The target was very short patch repair endonuclease, from bacteria.

Target sequence: MVDVVDAATRSRMMSGIRGRNTKPERLIRSLLHRRGFRFRIDVRDLPGRPDIVLPRYRAVVFVHGCFWHGHGCHLFKWPQTRPEFWREKIGRNRANDERAVAALRAAGWRVAIVWECALRGANRDVEGVVQQLADWLKDGRGADQSTATTAGSGDHDTLELSL

Starting minibinder sequence: SIAKLVLDDRPNSGKQRFLDEDGKELFLIEYKDLTPEDYEKAIDKGKELAKEEGIEFEEKIVD

This is the structural model for those sequences.
């Protein structure tokens, strides 16, 4: 096989289609950092490659776009074109998400999911979302187990923030 | 010769890769902050570029 795309054409293709760090992901990271949380990004060997990894809290955070991850909210609508393609792509994304969460949980990670719908719109409460996330992170921290005798249910291990 | 562009959707990467027949990455869409409409525009642009180069474009989801 020969490479039929020359360097100039490849550069045009890459320059016109390159994405970026998402605004919701960057916003959550910024607000957590301002609250004194420290975390890693780009941890490639974790299932699902979580957007934010906080080893001190044994926790990971996914910031999910509601369309791309098939959330059952007002931000998700099936595209009118190519319905078989979109059903397969969104279905695969959801299946991958489920597998990643299961694998992370099996490895002892606490998992939080922050949905786009919680972060967007005129009625959004981004500070409230980050406060709930911060509280959840701290509640599960093993170093502060002196008050853990009243530890809650499975909420210590999972959190899902949406509208 | 004519190479195929193939979508490569690795689990939870937030990225969609277009590969040639040999699996070499030709370009990448980072879609986390794209609307479906913007994603379709990016696909349409990729198809247009492939047509200019005589490359067969195939949008296929791979493992």

All structures and effects described here are model-based predictions, and none has been tested experimentally.

## Design 1

A3I, L7Y and N12V changed two loop residues and, at position 7, the first strand of the starting binder, which had no reliable placement on the target. The variant was predicted to engage the target about as strongly as the parent sequence. It also lacked a defined interface and was not kept.

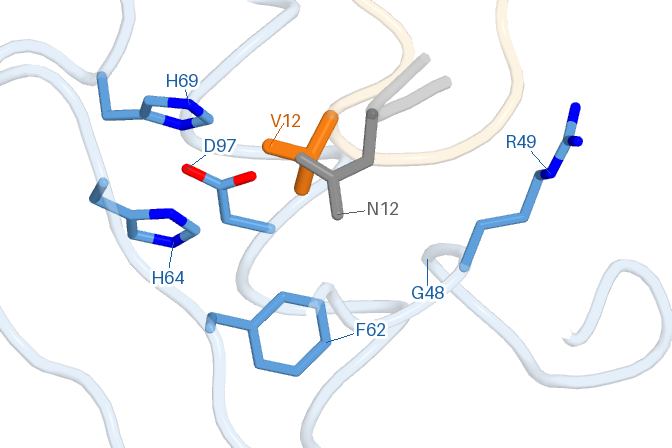
N12V, with the old side chain in gray, the new in orange, and target residues including Gly48, Arg49 and Phe62 in blue. In every panel, a dashed line is a polar contact in that particular model; the discussion ignores those that don't recur across predictions.

## Design 2

F27L in the third strand, with K32E and I61N in loops, replaced residues that had no assignable contacts. The set was computed to be roughly binding-neutral. The binder remained unplaced, and the parent sequence stood.

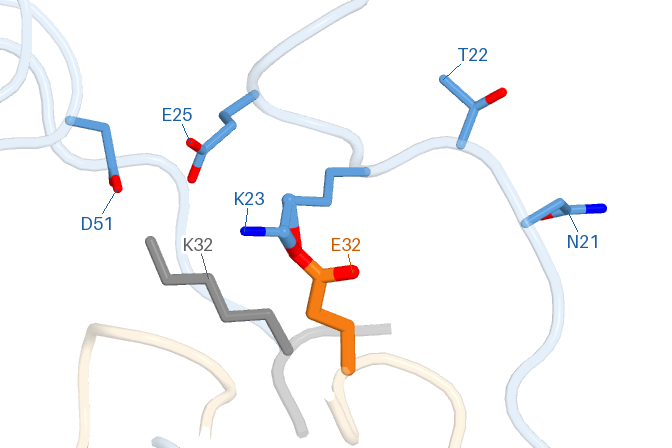
K32E with target Thr22, Glu25 and Asp51.

## Design 3

L26Y and E59Y altered strands and D33N a loop, again without known target partners. In predicted binding, they made the binder inferior to the parent sequence. No dependable contacts were available to explain why.

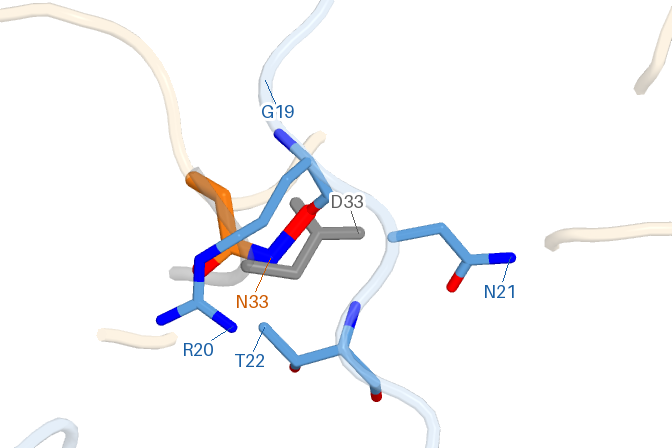
D33N with target Gly19, Arg20, Asn21 and Thr22.

## Design 4

P11I changed a loop, and E40I and A42V the helix, of the still unplaced binder. Carrying these substitutions, the modelled complex appeared far more stable, and this design became the parent sequence.

The binder now had a defined position. Its Ile40 packed against target Arg82, Phe85 and Trp86, its Val42 lay against target Met13, Met14 and Ile17, and its Ile11 grazed target Asn96. Branched hydrocarbon side chains probably suited the two largely nonpolar patches, although no substitution was tested alone.

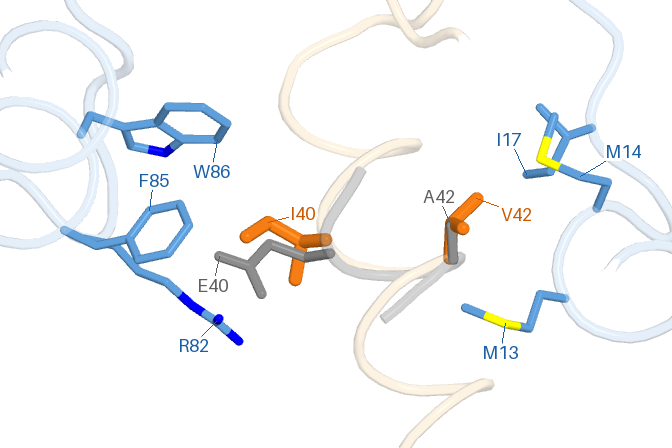
E40I and A42V with target Met13, Met14, Ile17, Phe85 and Trp86, the old binder superimposed on the new pose.

## Design 5

R10S replaced a loop arginine whose backbone hydrogen-bonded to target Arg99, and V42M the valine against target Met13, Met14 and Ile17. The predicted effect was about neutral, and neither was retained.

Binder Ser10 brushed target Asn96, while binder Met42 kept both methionines as partners but not Ile17. Contacts elsewhere were both gained and lost. Position 42 apparently tolerated a longer nonpolar side chain.

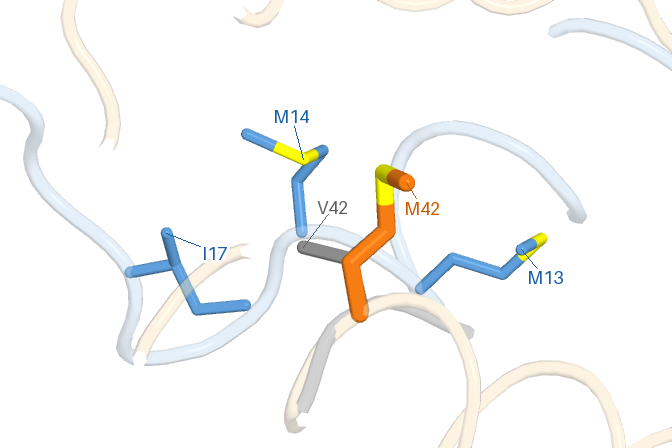
V42M with target Met13, Met14 and Ile17.

## Design 6

L26H and L49W replaced leucines touching target Asp6 and Arg12, respectively. K32N removed a lysine that formed salt bridges with target Glu25 and Asp51 and a hydrogen bond to the Val63 backbone. The variant was predicted to engage the target far less strongly than the parent sequence.

It could not be placed reliably. Losing a positive charge at an acidic site was a plausible cause, though either leucine could also have mattered.

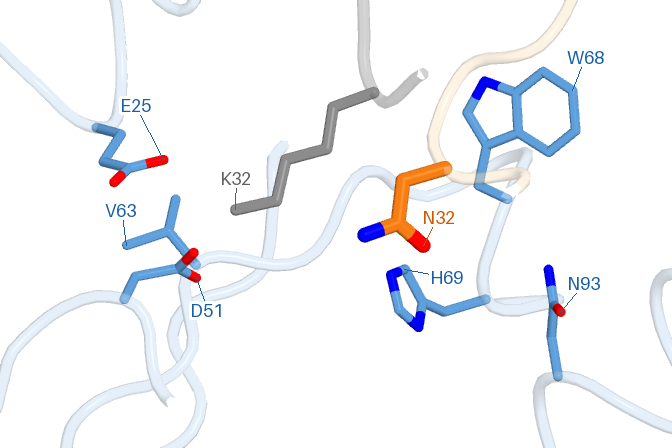
K32N with target Glu25, Asp51 and Val63, the variant superimposed on the earlier pose.

## Design 7

R10H and I11T changed adjacent loop residues, the first bonded through its backbone to target Arg99, the second just reaching target Asn96. The pair was a large predicted loss for binding.

The binder shifted, setting its His10 against target Arg49 and its Thr11 against target Trp68 and His69. Despite new hydrogen bonds, binder Asp9 lost its packing with target Lys89 and its salt bridge to Arg92, so the rearrangement may have cost more than it returned.

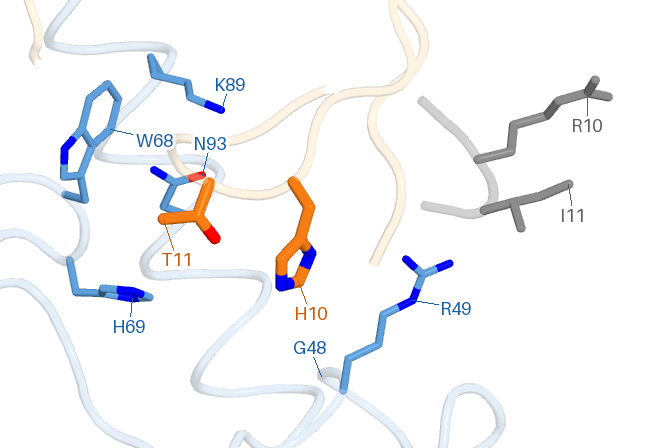
R10H and I11T with target Arg49, Trp68, His69 and Lys89, the old binder superimposed on the new pose.

## Design 8

Y31I replaced a loop tyrosine that lay against target Trp68 and hydrogen-bonded to Lys89 and Asn93. D33H changed a residue skimming the target loop around Arg20, and P36L a helix proline against target Phe67, Pro79 and Trp86. In expected binding, the design was far inferior to the parent sequence.

No clear binding mode remained. Isoleucine lacks tyrosine's ring and hydroxyl, and leucine may have fitted poorly in the compact proline's place.

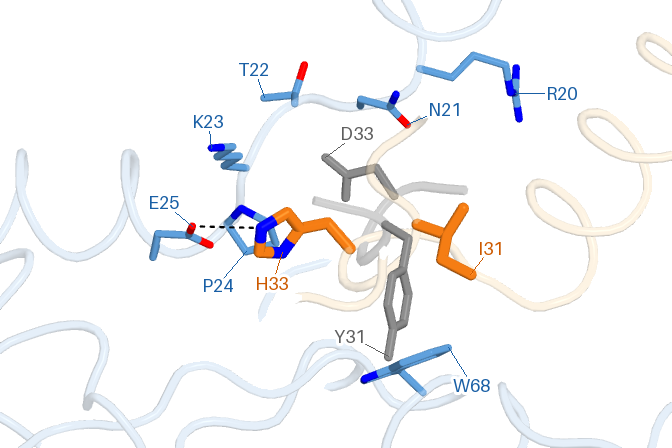
Y31I and D33H with target Arg20, Thr22 and Trp68.

## Design 9

L28K replaced a third-strand leucine resting on target Arg49 and backbone-bonded to target Arg10. Y31F removed the hydroxyl that bonded to target Lys89 and Asn93. The modelled complex appeared far less stable than that of the parent sequence.

The binder moved. Its Phe31 still met target Trp68, but its Lys28 found no lasting partner, and its Glu25 lost salt bridges to target Arg44 and Arg49. The missing hydroxyl, the missing leucine packing or both were probably responsible.

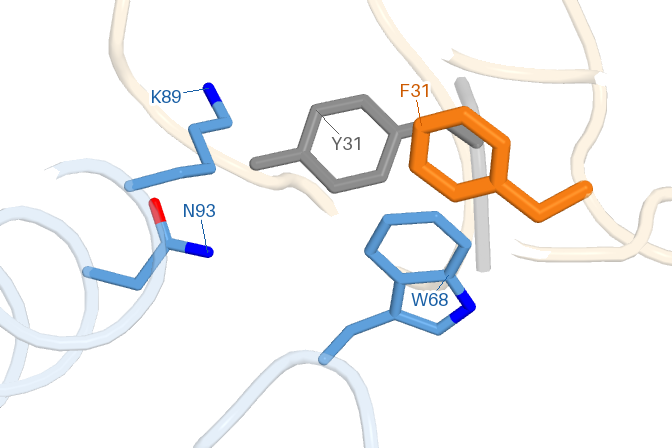
Y31F with target Trp68, Lys89 and Asn93.

## Design 10

F27D replaced a strand phenylalanine lying on target Asp6, Thr9, Arg10 and Met13. In the helix, P36G removed the proline against target Phe67, Pro79 and Trp86, and G46N enlarged a glycine grazing target Met13. The computed effect was strongly unfavorable for binding.

The binder's placement became uncertain. Stripping nonpolar surface from separate patches likely contributed, and glycine may also have loosened the helix.

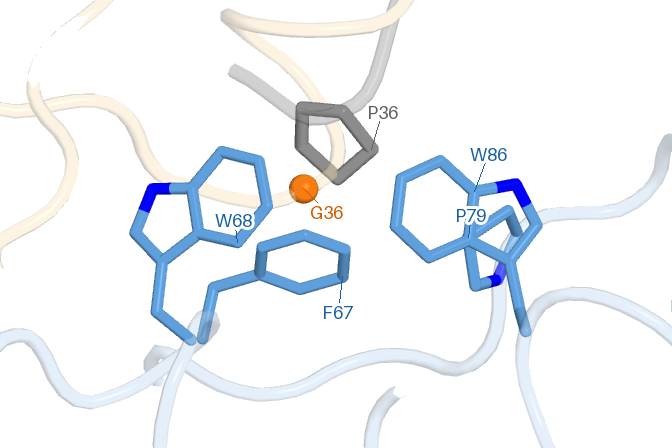
P36G with target Phe67, Trp68, Pro79 and Trp86.

## Design 11

L28E and I29N replaced strand residues touching target Arg49 and the Met13 and Met14 pair, respectively. Y39V shortened a helix tyrosine nestled among target Trp68, Phe85, Trp86 and Lys89. The variant was predicted to engage the target much more weakly than the parent sequence.

No trustworthy interface emerged. The polar replacements presumably packed poorly, and valine was probably too small to span the aromatic cluster.

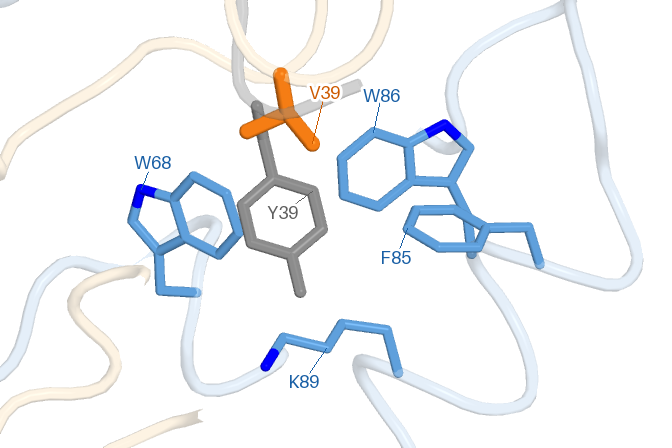
Y39V with target Trp68, Phe85, Trp86 and Lys89.

## Design 12

E30R reversed the charge of a third-strand glutamate with no persistent target contact, and I61Y replaced a loop isoleucine against target Arg92. Together they were a predicted gain for binding, and this design became the parent sequence.

Binder Arg30 formed a salt bridge with target Glu25, binder Tyr61 kept the packing against Arg92, and binder Asp33 gained a backbone-to-backbone hydrogen bond with target Arg20. Better charge matching at the acidic site was a likely reason, but the tyrosine's share could not be separated.

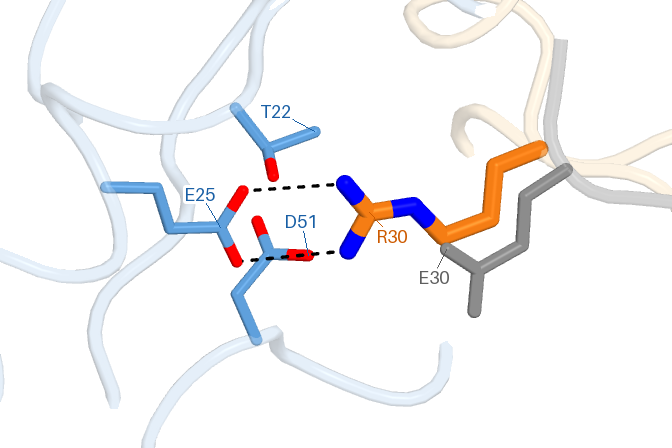
E30R with target Thr22, Glu25 and Asp51.

## Design 13

L28R replaced the leucine against target Arg49, and D33F the aspartate bonded to the backbone of target Arg20. For modelled binding, the pair left the binder far inferior to the parent sequence.

Binder Phe33 traded that bond for packing against target Arg20 and Thr22. Binder Arg28 sat near the like-charged target Arg49, and binder Glu25 again lost its salt bridges. Repulsion may have contributed, but glutamate at position 28 had also accompanied a large loss, suggesting a need for leucine's nonpolar packing.

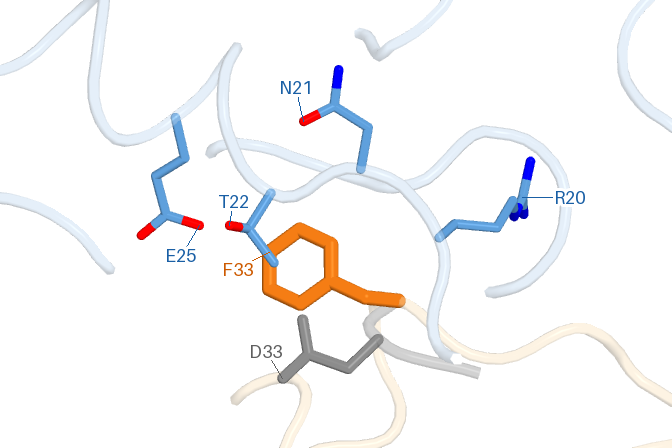
D33F with target Arg20, Asn21, Thr22 and Glu25.

## Design 14

R10E changed an arginine now only brushing target Asn96 and Arg99, L26P the leucine against target Asp6, and K32M the lysine bridging target Glu25 and Asp51. With these substitutions, the computed complex appeared much less stable than that of the parent sequence.

The binder had no settled position. Methionine approximates lysine's shape without its charge, and proline disrupts strand hydrogen bonding, so either could have accounted for the loss.

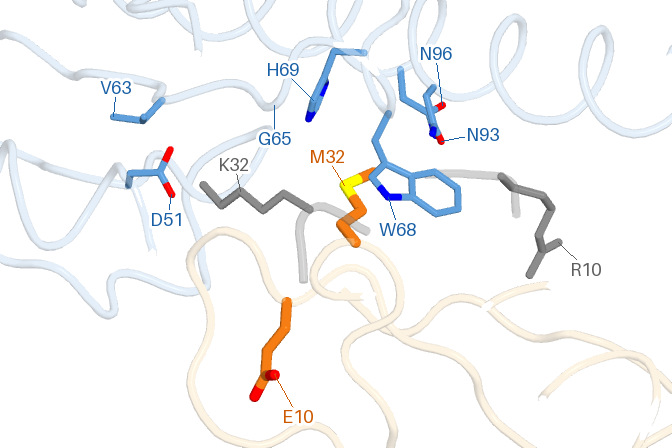
K32M and R10E with target Asp51, Val63 and Asn96.

## Design 15

K24Y replaced a loop lysine with no regular target partner, and Y61R the tyrosine against target Arg92. The predicted effect on binding was highly unfavorable.

The variant could not be positioned with confidence. Binder Arg61 might have repelled target Arg92, but there were no contacts to confirm this.

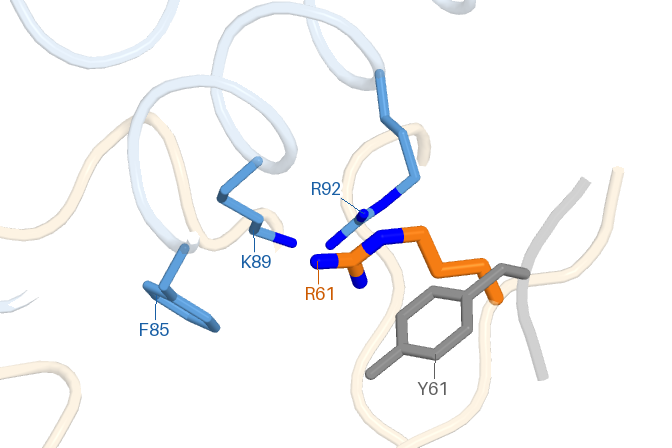
Y61R with target Phe85, Lys89 and Arg92, the variant superimposed on the earlier pose.

## Design 16

L5F enlarged a first-strand leucine lightly touching target Met13, and K32T shortened the lysine bonded to target Glu25, Asp51 and Val63. The variant was predicted to engage the target far less strongly than the parent sequence.

Binder Phe5 packed against Met13, but binder Thr32 only skimmed target Thr22 and Trp68, and some packing against target Met14, Arg49 and Trp86 disappeared. The lost salt bridges were the likeliest cause. Replacing Lys32 had been harmless only in design 2, when there was no defined interface to disrupt.

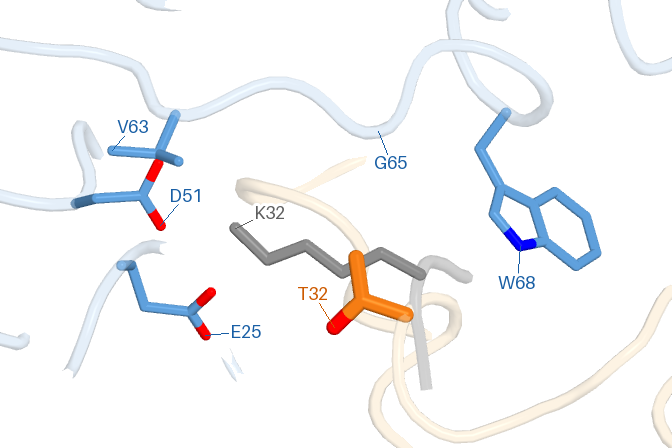
K32T with target Glu25, Asp51, Val63 and Trp68.

## The resulting binder

Design 12 was the best overall. It carried P11I, E30R, E40I, A42V and I61Y, had a confidently modelled interface, and was predicted to bind far better than the starting binder.

Final sequence: SIAKLVLDDRINSGKQRFLDEDGKELFLIRYKDLTPEDYIKVIDKGKELAKEEGIEFEEKYVD

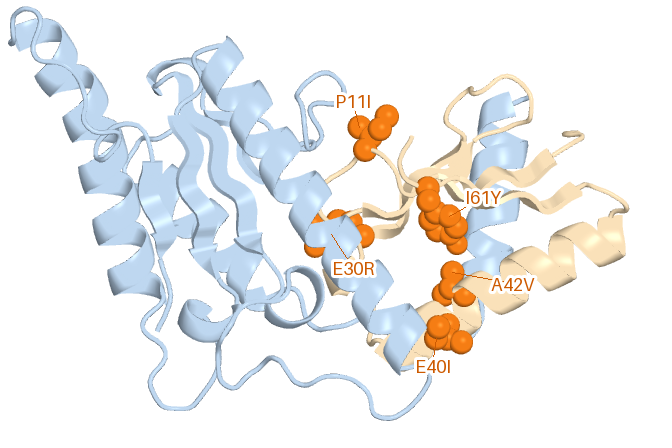
The whole final complex, with the target in pale blue, the binder in pale orange and the substituted side chains as orange spheres.

The predictions favored nonpolar coverage of two target patches. Binder Pro36, Tyr39 and Ile40 supplied compact, aromatic and branched side chains to the cluster around target Trp86. Binder Phe27, Ile29 and Val42 covered the surface around target Met13 and Met14, with methionine also tolerated at position 42.

They also favored matched polar groups: binder Lys32 and Arg30 at the acidic site formed by target Glu25 and Asp51, and binder Tyr31, with its ring on target Trp68 and its hydroxyl at Lys89. Acidic binder residues met the target's basic ones, Asp9 pairing with Lys89 and Arg92, Glu25 with Arg44 and Arg49, and Glu52 and Glu53 with Arg12.

Although substitutions always came in groups, the predictions argued against removing the charge at binder position 32, placing a charge at 28, dropping the hydroxyl at 31, or making the packing residues smaller or polar. More tentatively, they disfavored arginine at position 61, beside target Arg92.